# Side-chain changes in a minibinder against Deinococcus acylphosphatase

Target, acylphosphatase from Deinococcus: MKRLSCLVGGNFNGYPQFLKRYALDLKLCGYIETLQDGRLEVVAEGHEKDLERFLHWIKRGNPASQPRILDTQWSESTGLQGYHIH

Starting design, an 89-residue minibinder: MSEKEEKEIKKITKKAVKKAIKKEGLEELRDYVRMAKIIYELGMDKNAALFLLELIDDEEEKEIVKERLKSRKALKLFIKTMKEVVKEQ

Predicted complex (target, then binder):
Amino acid sequence: MKRLSCLVGGNFNGYPQFLKRYALDLKLCGYIETLQDGRLEVVAEGHEKDLERFLHWIKRGNPASQPRILDTQWSESTGLQGYHIH
Amino acid sequence: MSEKEEKEIKKITKKAVKKAIKKEGLEELRDYVRMAKIIYELGMDKNAALFLLELIDDEEEKEIVKERLKSRKALKLFIKTMKEVVKEQ
Repeated sequence: MKRLSCLVGGNFNGYPQFLKRYALDLKLCGYIETLQDGRLEVVAEGHEKDLERFLHWIKRGNPASQPRILDTQWSESTGLQGYHIH
Repeated sequence: MSEKEEKEIKKITKKAVKKAIKKEGLEELRDYVRMAKIIYELGMDKNAALFLLELIDDEEEKEIVKERLKSRKALKLFIKTMKEVVKEQ
């Protein structure tokens, strides 16, 4: 079990809801938090193969969004539960 | 939407999905279907239409489908057809 943490900038329209739904379908745990400057912290925990699929969609987003990954960090899982939008 | 229009959407969809599977692989198209379904279920119809239209290379076919995908019924038919093709592989 691994932890993926992304800092994401750009323009968003329905993007957190899109990613949460995908994360839940893959049974990933984590959260999306909107930072004070409007960037997003996108965190997920699960199997590395599933996290790589999640990362692909973090980069691509839904058609109404233009996400730009600013930073990506991999670490050990911390035991997060559920998937939440803060 | 007429029965003729439904058959046209199914034909174009099947052609596009089969071509995309040969090019991108089956696992990639399974994810594409999942994402299309998610966008549709969130009620984001214009997003879903744009997402689905990216599969179609032929500009003539793309214009035909673009007009049809203004309908949620057509969006649902497109997604269902994609799912069927991917499942049959």

The site centres on the target's helical residues Phe18, Tyr22 and Trp57, with Pro63 in an adjacent loop. Target Arg21, Arg53 and Arg60 border this largely nonpolar patch, which the binder covers with its second and third helices. All structures and binding outcomes here come from computation, not measurement. Each mutant is built on the current lead, initially the starting design, and compared with it.

1. Binder Asp31 changes to Tyr and Leu42 to His. Asp31 hydrogen-bonds to target Tyr22 and forms a salt bridge with Arg53, while Leu42 rests against target Gln17. Given these changes, the binder is predicted to bind worse, and the starting design remains the lead. No reliable pose emerges. Losing the acid beside an arginine may matter, but the two changes cannot be separated.

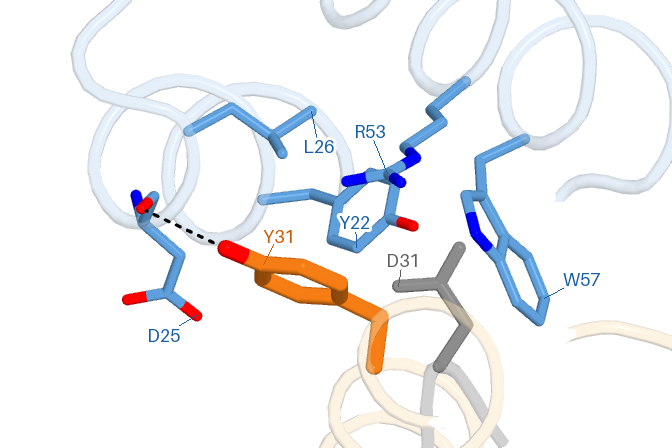
Binder Asp31 to Tyr near target Tyr22, Arg53 and Trp57, with the old side chain gray, the new one orange and target residues blue. Here and below, any dashes link polar atoms that lie close in one sampled model; the text follows the consensus of the predictions, so the two can differ.

2. Binder Met44 changes to Gln and Asn47 to Thr. Met44, in a loop, grazes target Asn13, Gly14 and Asn62. Asn47, in helix 3, hydrogen-bonds to target Asn62 and the Ala64 backbone and lies against Pro63 and Ala64. With both changes, predicted binding is greatly enhanced, and this mutant becomes the current lead. Gln44 remains peripheral, and Thr47 keeps the packing without the hydrogen bonds. Compact, helix-compatible threonine may fit the target loop better, although neither change is tested alone.

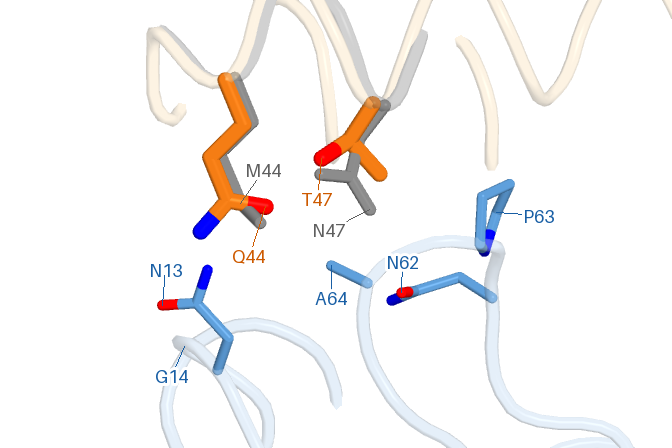
Binder Asn47 to Thr and Met44 to Gln beside target Asn13, Gly14, Asn62, Pro63 and Ala64.

3. Binder Ile39, which packs against target Phe18 from helix 2, changes to Leu. This variant seems, in the model, to bind less strongly than the current lead and is dropped. Leu39 still meets Phe18, and new hydrogen bonds link binder Asp31 to target Trp57 and binder Tyr32 to target Arg60. The contacts do not explain the decline.

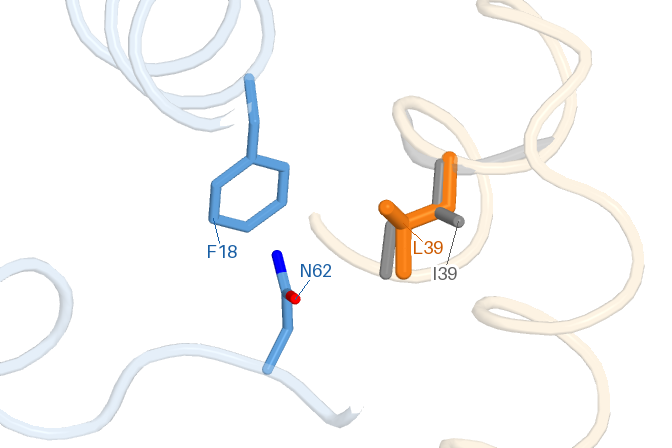
Binder Ile39 to Leu near target Phe18 and Asn62.

4. Binder Met35, seated among target Phe18, Tyr22 and Trp57, changes to Phe. The variant is predicted to be a far worse binder than the current lead. Phe35 reaches the same rings, but binder Glu28 and Tyr32 lose their respective salt bridge and packing with target Arg60. A rigid ring may be too bulky here, shifting helix 2.

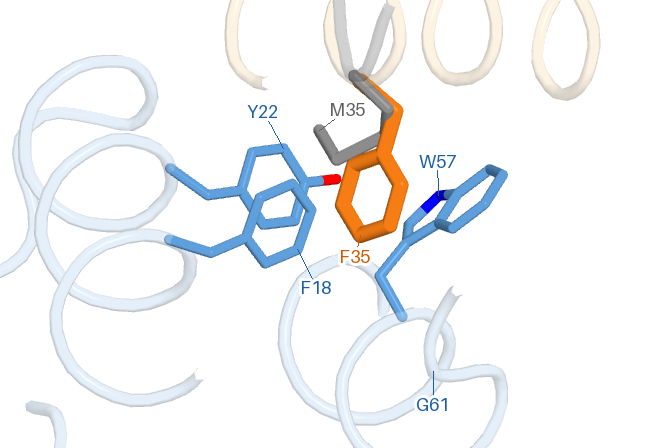
Binder Met35 to Phe among target Phe18, Tyr22 and Trp57.

5. Binder Phe51, which spans target Trp57 and Pro63 from helix 3, changes to Leu. With this change, the binder is expected to bind far worse, so Phe51 stays. Leu51 retains only Pro63. Binder Met35 shifts from target Tyr22 toward Arg60, and binder Glu28 loses its hydrogen bond to target His56. The aromatic ring probably supplies the reach and flat surface needed to cover both tryptophan and proline.

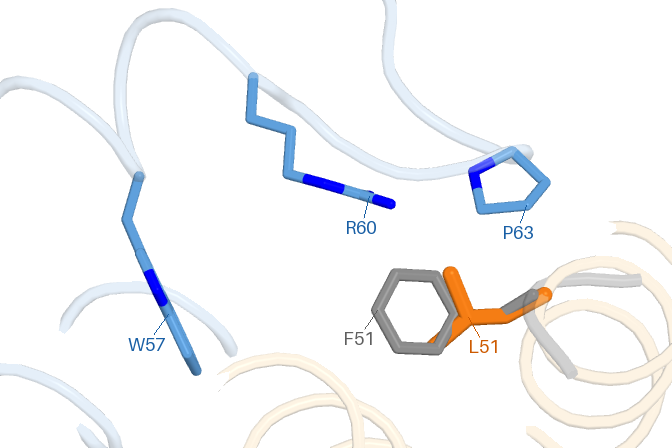
Binder Phe51 to Leu beside target Trp57, Arg60 and Pro63.

6. Binder Tyr32, lying against target Trp57 and Arg60, changes to Trp. In the presence of Trp32, modelled binding is diminished, and the lead stands. The larger ring keeps both partners, but the salt bridge from binder Glu28 to target Arg60 disappears, suggesting that the added bulk disturbs this pairing.

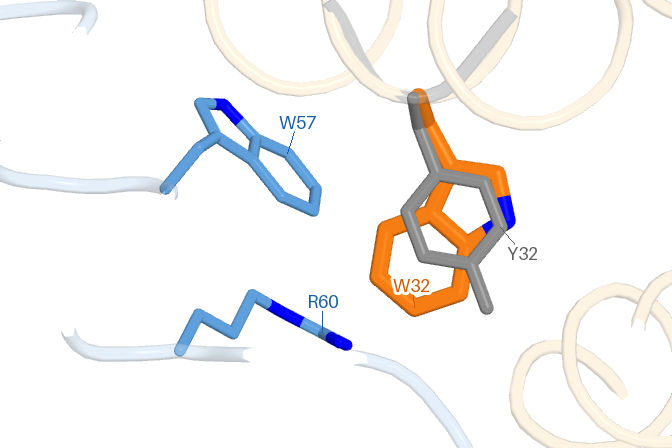
Binder Tyr32 to Trp against target Trp57 and Arg60.

7. Binder Glu28 changes to Asp, Asp31 to Asn, Glu41 to Asp and Phe51 to Met. The three acids pair with target Arg60, Arg53 and Arg21, respectively, and Phe51 covers target Trp57 and Pro63. This variant is expected to bind far less strongly than the current lead. All three salt bridges vanish, as the side chains are now shorter or neutral. Met51, like leucine before it, misses Trp57. Any of these losses could contribute.

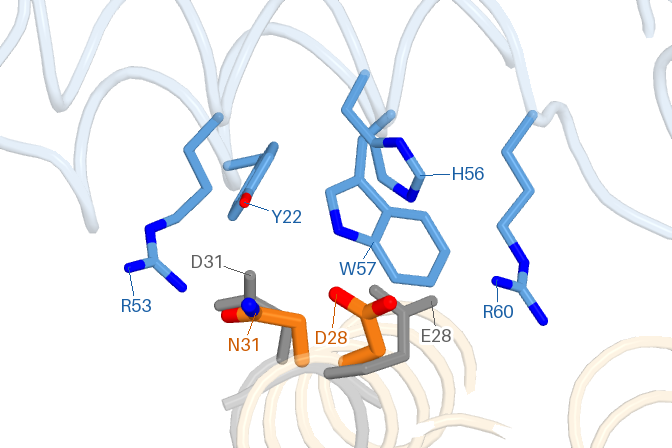
Binder Asp31 to Asn and Glu28 to Asp near target Arg53, His56, Trp57 and Arg60.

8. Binder Leu42 and Thr47 both change to Tyr. Leu42 contacts target Gln17 and Phe18, and Thr47 contacts target Pro63 and Ala64. The variant is computed to be a far worse binder than the current lead, and it has no dependable pose. One or both positions may lack room for a large ring.

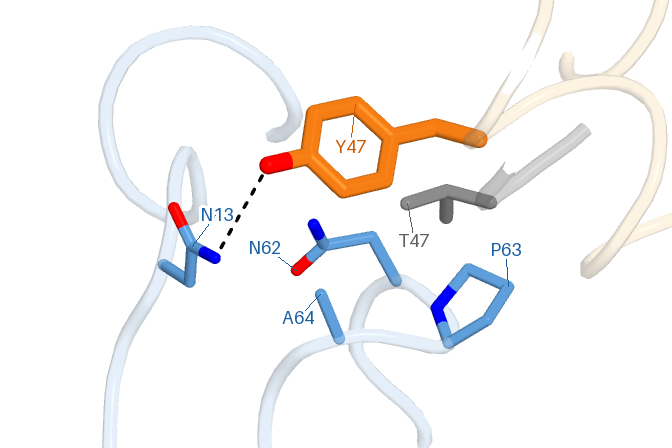
Binder Thr47 to Tyr beside target Asn62, Pro63 and Ala64.

9. Binder Glu28 changes to Gln, Arg34 to Met, Leu42 to Ala and Glu54 to Leu. On the target, Glu28 engages His56 and Arg60, Arg34 lies along Tyr22 and Asp25, Leu42 meets Gln17 and Phe18, and Glu54 skims Arg60 and Pro63. So altered, the binder is predicted to bind far worse, and the set is discarded. The pose is uncertain. Removing charges while shrinking a packing residue plausibly weakens several parts of the interface at once.

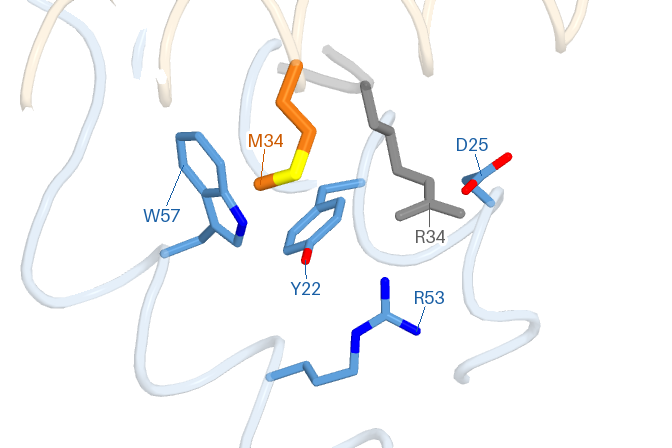
Binder Arg34 to Met near target Tyr22, Asp25 and Arg53.

10. Binder Glu28 changes to Arg, Gln44 to Gly, Leu50 to Ile and Phe51 to Val. Glu28 pairs with target Arg60, Gln44 brushes target Asn13 and Gly14, and Leu50 and Phe51 share target Pro63, with Phe51 also on Trp57. Predicted binding is greatly diminished, and the lead is unchanged. No trustworthy pose is available, but repulsion between binder Arg28 and target Arg60 and loss of the Phe51 ring are both plausible causes.

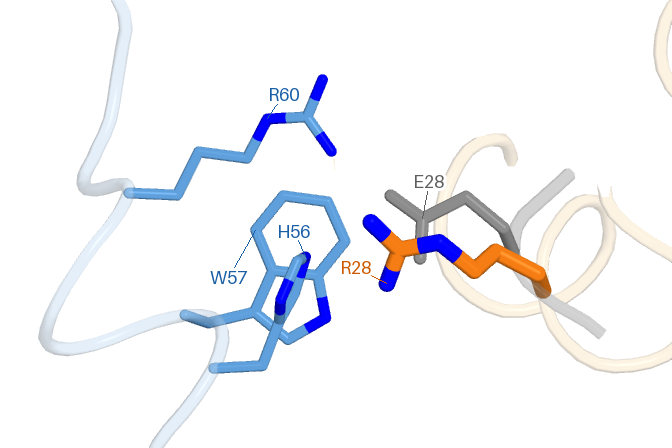
Binder Glu28 to Arg near target His56, Trp57 and Arg60.

11. Binder Met35, in contact with target Phe18, Tyr22 and Trp57, changes to Gln. The model suggests that this variant binds far less strongly than the current lead. Gln35 loses Tyr22. Glutamine is close to methionine in size, so the likely cost is burying a polar amide among aromatic rings.

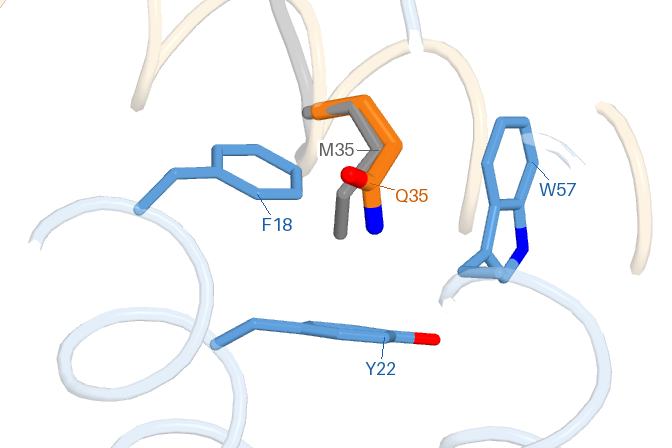
Binder Met35 to Gln among target Phe18, Tyr22 and Trp57.

12. Binder Ile38, which sits against target Arg21 and Tyr22, changes to Ala. The variant is predicted to be a far worse binder than the current lead. Ala38 hardly reaches Arg21 and leaves Tyr22, while binder Glu28 and Tyr32 lose their hold on target Arg60. Isoleucine probably fills a space that steadies the whole helix.

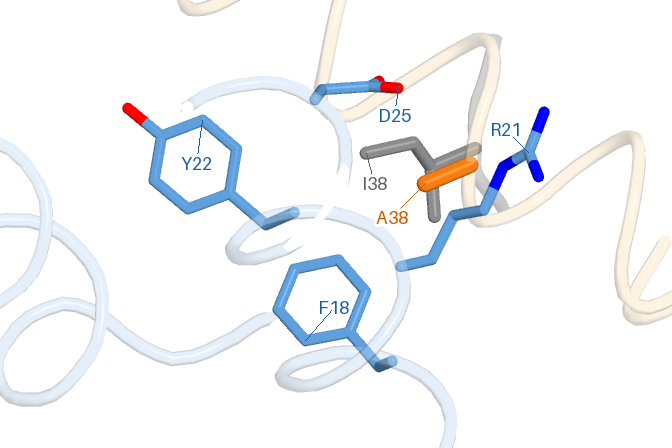
Binder Ile38 to Ala near target Phe18, Arg21 and Tyr22.

13. Binder Met35, enclosed by target Phe18, Tyr22 and Trp57, changes to Leu. Given Leu35, the binder is predicted to bind better, and this mutant becomes the current lead. Leucine keeps all three partners, though binder Tyr32 leaves target Arg60. Binder Asp31 gains a hydrogen bond to target Trp57, but the Phe35 and Gln35 mutants have it too, so it cannot explain the gain by itself. Leucine probably suits the pocket by being nonpolar, smaller than phenylalanine and less flexible than methionine.

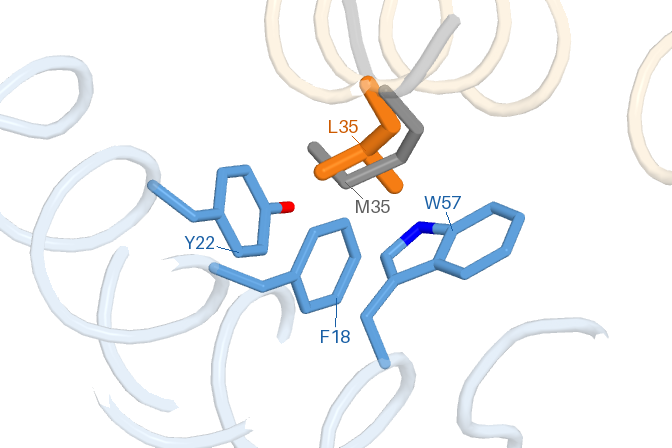
Binder Met35 to Leu among target Phe18, Tyr22 and Trp57.

14. Binder Ile39 changes to Leu, Glu41 to Asp, Lys46 to Glu and Ala49 to Gly. Ile39 touches target Phe18, Glu41 pairs with target Arg21, and the two helix 3 residues make no lasting target contact. With these changes, computed binding is enhanced, and all four enter the current lead. Leu39 and Asp41 keep their partners, Glu46 and Gly49 stay clear of the target, and binder Ile38 now also reaches target Phe18. Leu39 and Asp41 each appear in an earlier unfavorable mutant, so context may matter, and no single change can be credited.

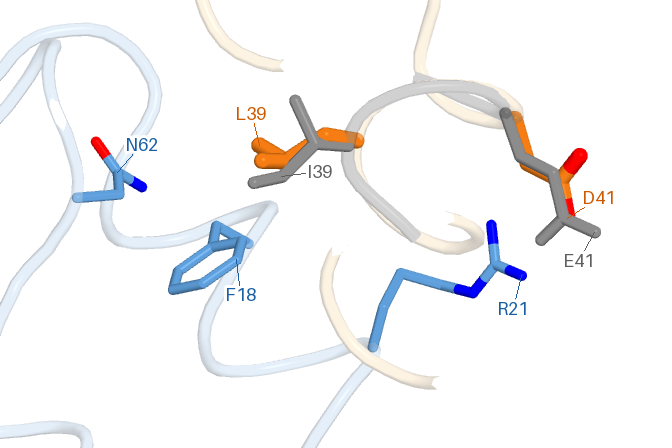
Binder Ile39 to Leu and Glu41 to Asp near target Phe18 and Arg21.

15. Binder Asp31 changes to Asn, Leu35 to Phe, Ile38 to Val and Glu54 to Val. On the target, Asp31 engages Arg53 and Trp57, Leu35 fills the aromatic pocket, Ile38 covers Phe18, Arg21 and Tyr22, and Glu54 grazes Arg60 and Pro63. This variant is expected to bind far less strongly than the current lead and is dropped. It yields no reliable pose. The result agrees with the earlier costs of Phe35 and of shortening Ile38, and the lost Asp31 charge may add to them.

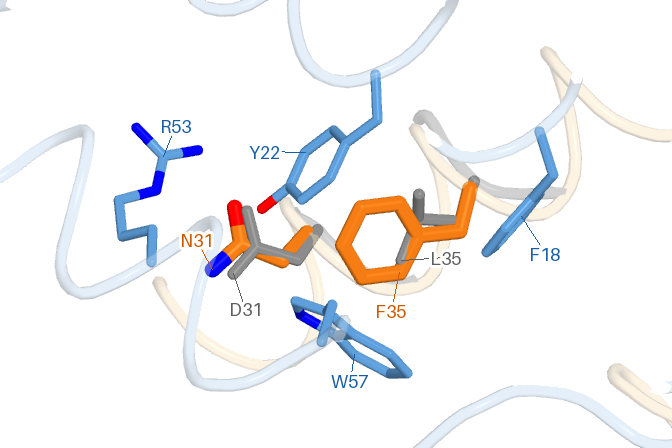
Binder Leu35 to Phe and Asp31 to Asn, laid onto the earlier design's pose, near target Phe18, Tyr22, Arg53 and Trp57.

16. Binder Glu28 changes to Ala and Glu54 to Asp. Glu28 hydrogen-bonds to target His56 and pairs with Arg60, whereas Glu54 only skims target Arg60 and Pro63. The variant is predicted to be a worse binder than the current lead. Neither new residue holds a target contact, and binder Asp31 detaches from target Trp57. Glu28 is the likelier source of the decline, having more to lose.

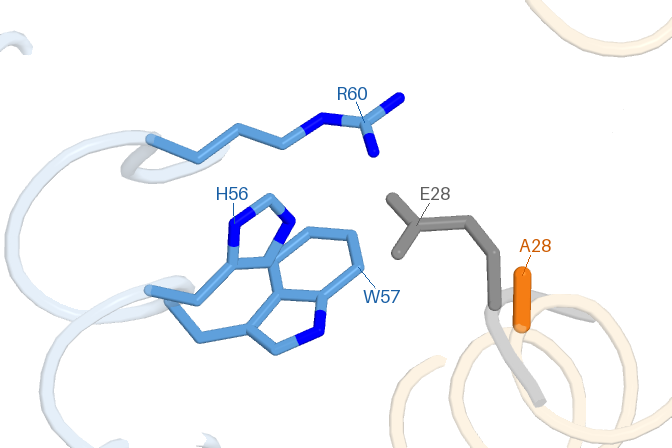
Binder Glu28 to Ala near target His56, Trp57 and Arg60.

The best design is mutant 14, which carries Leu35, Leu39, Asp41, Gln44, Glu46, Thr47 and Gly49. It has a confidently modelled interface and is predicted to bind far better than the starting design.

Final sequence: MSEKEEKEIKKITKKAVKKAIKKEGLEELRDYVRLAKILYDLGQDETAGLFLLELIDDEEEKEIVKERLKSRKALKLFIKTMKEVVKEQ

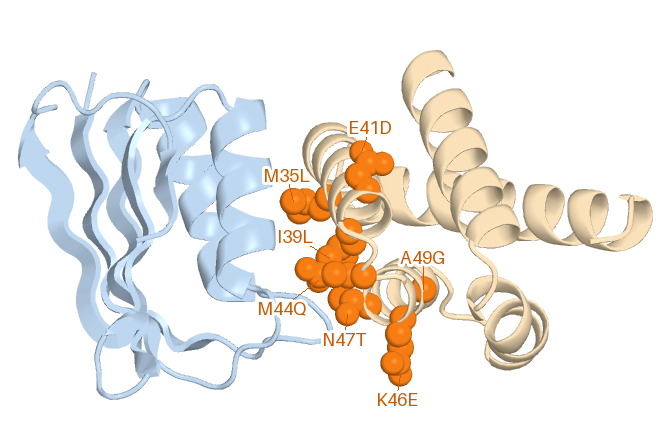
The final complex, with the target pale blue, the binder pale orange and side chains that differ from the start as orange spheres.

For this target, the predictions favor a closely fitted nonpolar core. Binder position 35 takes a medium aliphatic side chain, best leucine among those tried, between target Phe18, Tyr22 and Trp57. Binder Ile38 covers target Phe18, Arg21 and Tyr22, supported by binder Leu39 and Leu42 on Phe18. Binder Phe51 bridges target Trp57 and Pro63, and binder Tyr32 also lies on Trp57. Binder Leu50 and compact Thr47 meet the target's Pro63 loop.

Around the core, the predictions favor complementary charges: binder Glu28, Asp31 and Asp41 face target Arg60, Arg53 and Arg21, respectively, and binder Arg34 faces target Asp25. That evidence is less direct, since these positions change only in combinations.

The predictions argue against a ring or an amide at binder position 35, tryptophan at 32, alanine at 38 and loss of the ring at 51. More tentatively, they disfavor large rings at 42 and 47 and removal or reversal of the acidic charges at 28 and 31.